# Designing a minibinder against a bacterial cupin

An exposed β-strand poses a double chemical problem: its backbone offers hydrogen bonds that water already satisfies, and any partner replacing that water must also accommodate the surrounding side chains. On this target, a cupin from a Rhodospirillaceae bacterium, those side chains mix apolar, polar and acidic groups. All structures and binding effects described here are computed, not measured.

Target sequence: MKTVVLTLDEYLSWRSSEEDLCLRLTSGDTAAITISENGHDAQAIHLNIGSEIEIPAGQWFTIETLGIQTKITFNKDKFKETIAPHEWRPTPRSSALN

Starting binder: QPEPMTSKSIEASFGSPAFQRELRRLAYRLLRERLGVDDPEISFEVKGGTHIFKLRVPDRYRDRPETMQIFRELARLVFRHQ

The 82-residue starting binder is the first lead. Its second strand pairs with target A42, A44 and H46, the following loop meets target H40 and D41, and its second helix lies across the neighbouring surface. Residues belong to the binder unless assigned to the target.

## F53→W

F53, on the pairing strand, makes backbone and side-chain contact with target A44. F53→W is predicted to weaken binding. Tryptophan keeps both contacts, but the binder shifts and H51 loses its backbone bond to target H46, suggesting that the larger ring disturbs strand pairing.

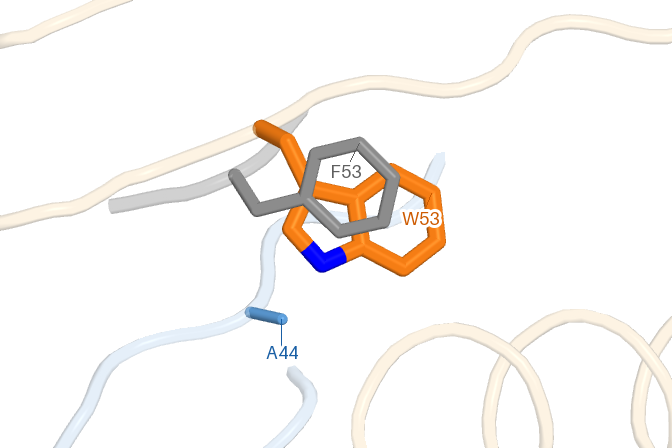
F53→W beside target A44, with the old side chain gray, the new one orange and the target blue. Each close-up shows one of several predicted models, with close polar atoms joined by dashes; the discussion ignores those that don't recur across predictions.

## L55→E and R56→L

Further along the strand, L55 pairs with target A42 and R56 rests against target D41. With these mutations, the binder is expected to grip far worse. No reliable bound arrangement emerges. Added negative charge near an acidic residue may be responsible, but neither mutation is isolated.

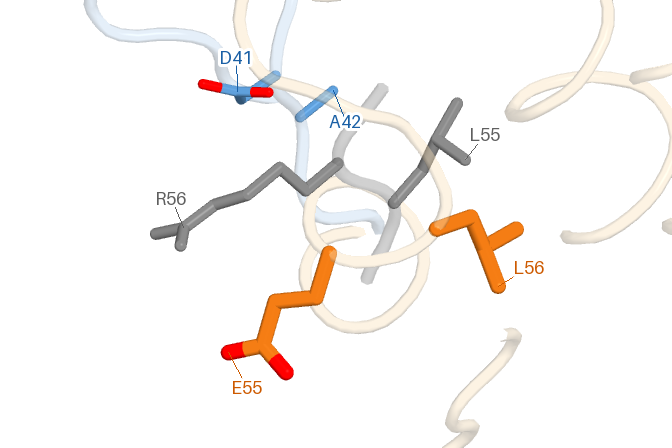
L55→E and R56→L, overlaid on the earlier pose, with target D41 and A42.

## F53→H and Y61→F

F53 lies against target A44, while loop residue Y61 has no steady partner. The computed verdict is a loss. H53 only grazes target A42 and Q43, and the backbone bonds to target D41, A44 and H46 disappear. Position 53 may need phenylalanine's particular fit, although Y61→F could contribute.

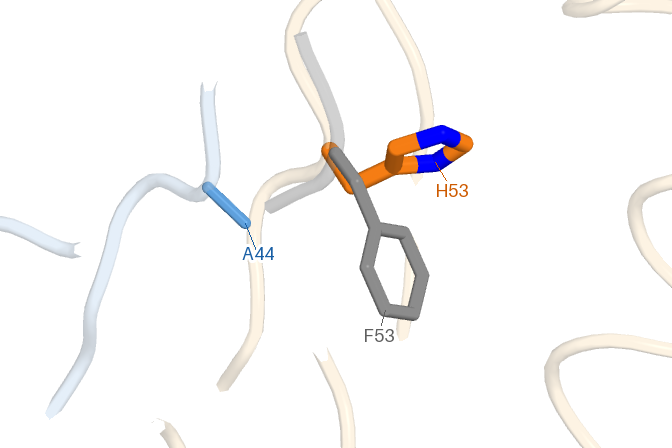
F53→H beside target A44.

## S9→K

S9 sits in a loop without lasting target contact. S9→K is predicted to strengthen binding, and this mutant becomes the current lead. Lysine finds no steady partner either, so contacts do not explain the gain.

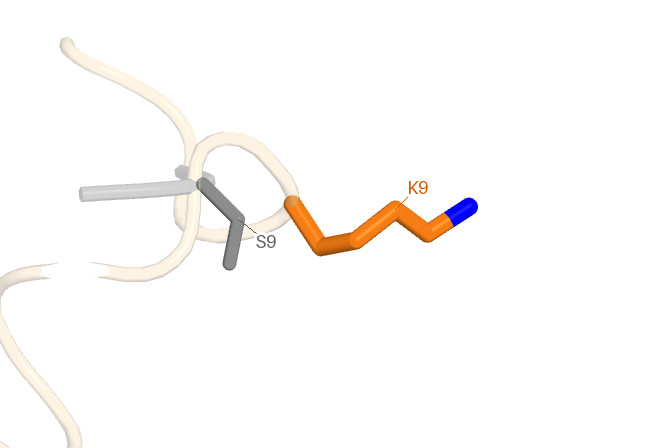
S9→K, with no target residue near enough to draw.

## R34→I and A75→E

R34, in the first helix, has no steady target contact; A75, in the second, brushes target A44. With both mutations, the modelled grip is far worse, and the binder cannot be placed reliably. Glutamate may be too large and charged for alanine's space, though R34→I may also matter.

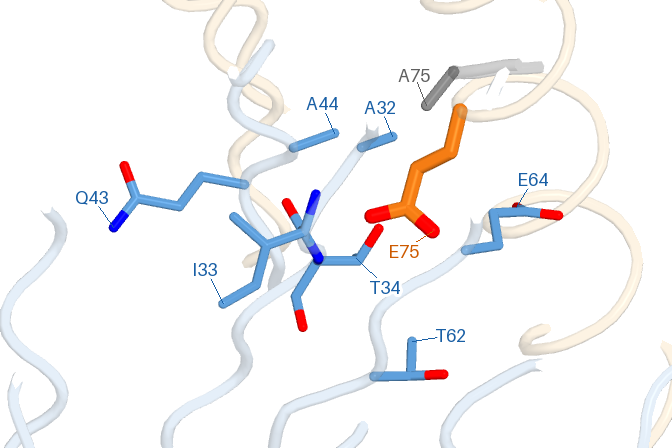
A75→E, overlaid on the earlier pose, among target A32, T34, A44, T62 and E64.

## V57→T and Q82→H

In the current lead, loop residue V57 skims target H40 and D41, and terminal Q82 hydrogen-bonds to target H46. The predicted verdict is neutral, so neither mutation is kept. T57 bonds to both of those loop partners and D59 to target H40, while H82 scarcely reaches target H46. Gains and losses may cancel.

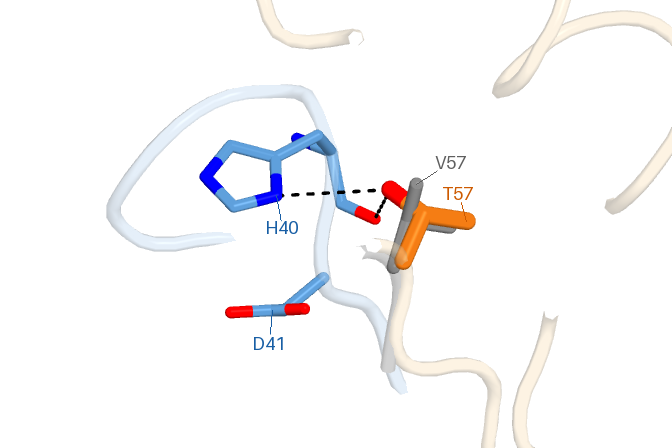
V57→T beside target H40 and D41.

## A75→I and F79→H

On the second helix, A75 lightly meets target A44, and F79 nestles among target A32, A44, I45, H46 and L66. The pair is predicted to weaken binding greatly, leaving no dependable pose. Crowding at position 75 or added polarity against a largely apolar patch could each explain this.

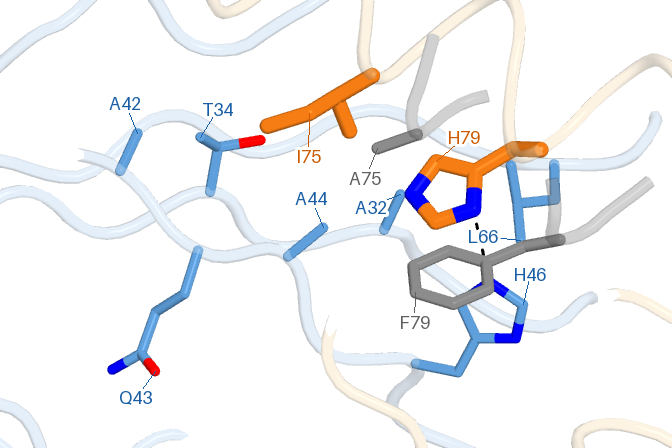
A75→I and F79→H with target residues including A32, A44, H46 and L66.

## P58→G and R76→K

Loop residue P58 grazes target H40. Helical R76 forms a salt bridge with target E64 and touches target L66, but lies near the positive target R93. With these mutations, the binder is expected to grip better, and both join K9 in the current lead.

The G58 backbone bonds to target H40 and D41, and D59 bonds to target H40. K76 keeps the bridge without the close approach of like charges. Loop flexibility, reduced repulsion or both may underlie the gain.

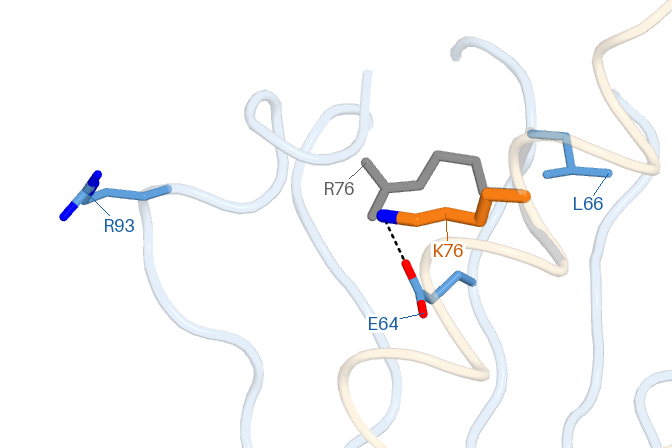
R76→K with target E64, L66 and R93.

## K54→E and F79→T

Strand residue K54 leans on target Q43, while F79 covers the patch around target A44. The computed verdict is a large loss, with no trustworthy complex. Threonine probably cannot fill the ring's place, but the charge reversal confounds that reading.

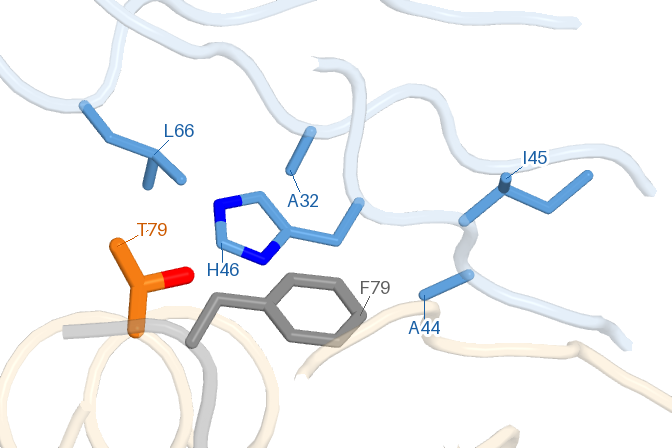
F79→T, overlaid on the earlier pose, with target A32, A44, I45, H46 and L66.

## Q69→N and E73→D

On the second helix, Q69 touches target P90 and E73 touches target L97. Shortening both is predicted to weaken binding. N69 now bonds to target W14 and M68 meets target W88, but D73 sits near target E64. Repulsion between these acids may outweigh the new contacts.

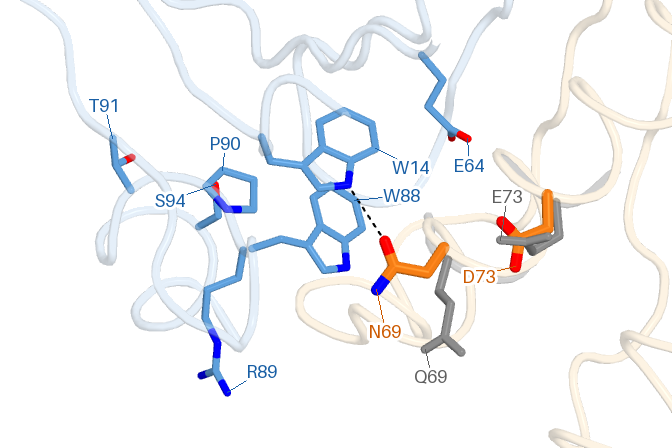
Q69→N and E73→D with target residues including W14, E64, W88 and P90.

## I52→F and R72→E

Strand residue I52 contacts target I45; helical R72 meets target P90 and forms a salt bridge with target E64. With both replaced, the predicted grip is far worse. F52 retains its partner, whereas E72 trades the bridge for a hydrogen bond to target W14. Charge reversal is the likelier cause, though it is not tested alone.

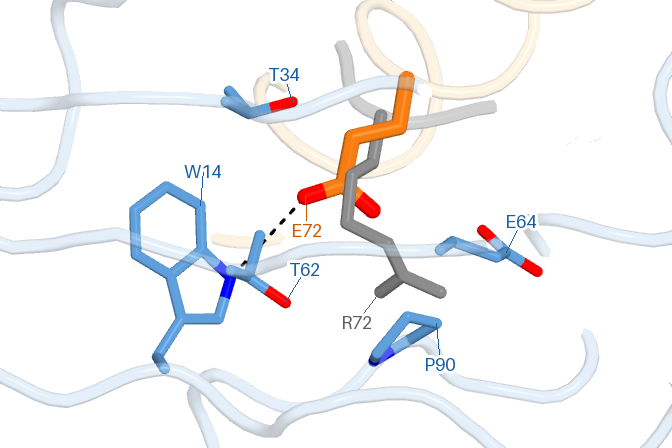
R72→E among target W14, T34, T62, E64 and P90.

## R34→D and F53→Y

In the current lead, R34 bonds to the backbone of target A96, and F53 pairs with target A44. The modelled verdict is a large loss. Yet D34 forms a salt bridge with target R93 and Y53 preserves the pairing, so the contacts offer no clear explanation.

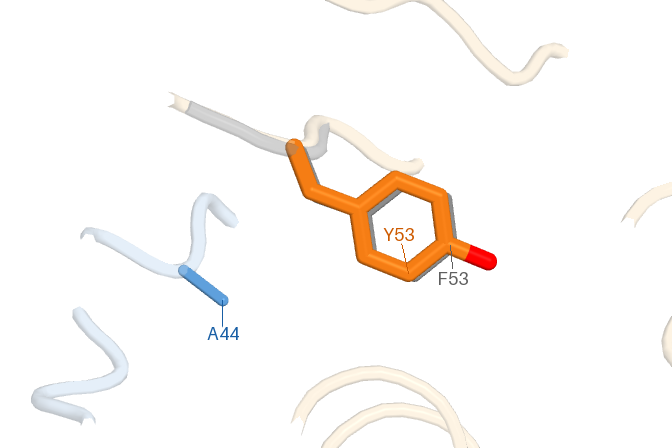
F53→Y beside target A44.

## Q1→N

Q1, at the amino terminus, has no lasting target contact. Q1→N leaves predicted binding about as it is and is not kept. N1 also lacks a partner. Elsewhere, M68 gains packing against target W88, while R72 and E73 lose some.

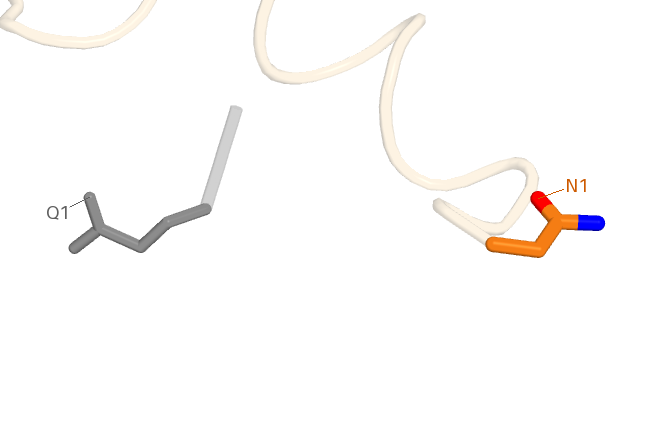
Q1→N, with the old binder overlaid on the new pose and no target residue near enough to draw.

## L55→R and E73→D

L55 pairs with target A42, and E73 rests on target L97. With these mutations, the binder is expected to hold far less well and has no convincing pose. Both charged replacements of L55 thus accompany large losses, hinting at an apolar preference, although neither is tested alone.

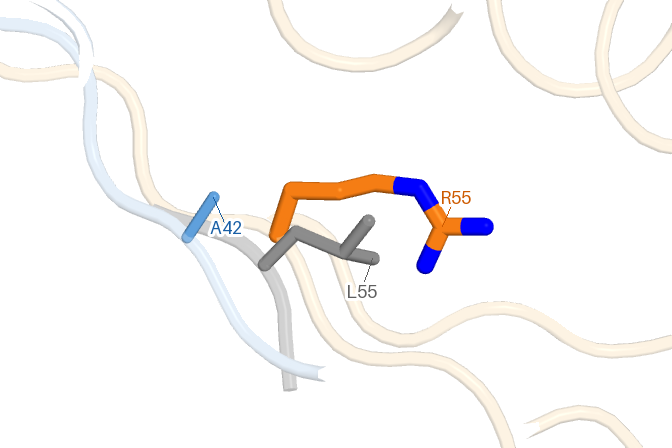
L55→R beside target A42.

## R56→L

R56, which lies against target D41, now changes alone. The computed verdict is a large loss. Leucine still touches that aspartate, but D59 loses its bond to target H40 and Q69 leaves target P90. Arginine's charge probably helps position this region, and its removal could explain much of the earlier loss alongside L55→E.

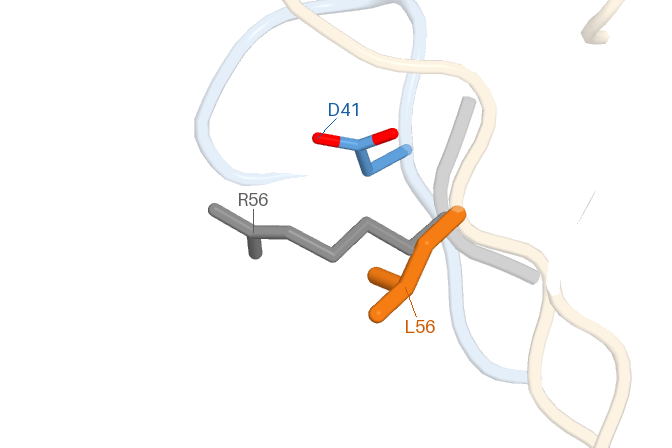
R56→L beside target D41.

## S7→T and F71→H

Loop residue S7 has no steady target contact; helical F71 lies over target T34, A42, Q43 and A44. The pair is predicted to strengthen binding, and this mutant becomes the current lead.

H71 bonds to the backbone of target H40 and touches target D41 and A42. F53 regains packing with target A44, T67 meets target H40 and M68 bonds to target W14, while some contacts lapse, including the D59 hydrogen bond. Histidine may suit this polar loop by combining a ring with hydrogen bonding, though S7→T may contribute.

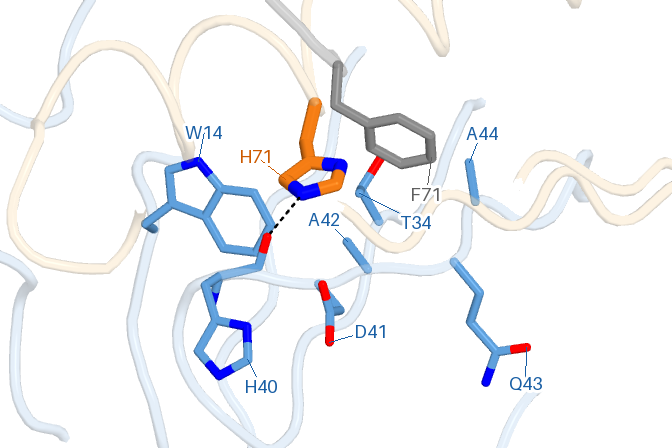
F71→H with target residues including W14, H40, D41 and A42.

## What this target asks of a binder

The best design carries S7→T, S9→K, P58→G, F71→H and R76→K, and is predicted to bind far better than the start.

Final binder: QPEPMTTKKIEASFGSPAFQRELRRLAYRLLRERLGVDDPEISFEVKGGTHIFKLRVGDRYRDRPETMQIHRELAKLVFRHQ

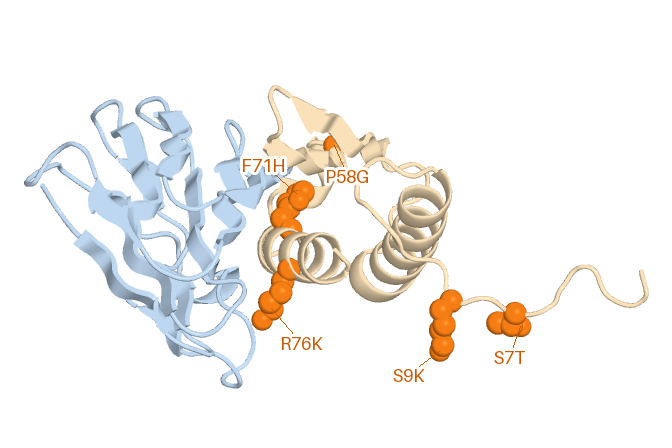
The final complex, with the target pale blue, the binder pale orange and side chains that differ from the start as orange spheres.

The predictions favor a strand whose residues 51, 53 and 55 pair with target H46, A44 and A42, with phenylalanine at 53, leucine at 55 and arginine at 56. Around target H40 and D41, they favor hydrogen bonds from a flexible G58 and a polar H71. On the second helix, they favor positive residues at 72 and 76 facing target E64, a small residue at 75, and a large apolar ring at 79. M68 and Q69 extend the interface around target W88.

The changes to avoid are leucine at 56 and tryptophan at 53, each unfavorable alone in the predictions. Paired mutations argue more tentatively against charge at 55, bulk at 75, polar residues at 79, and acids close to target E64.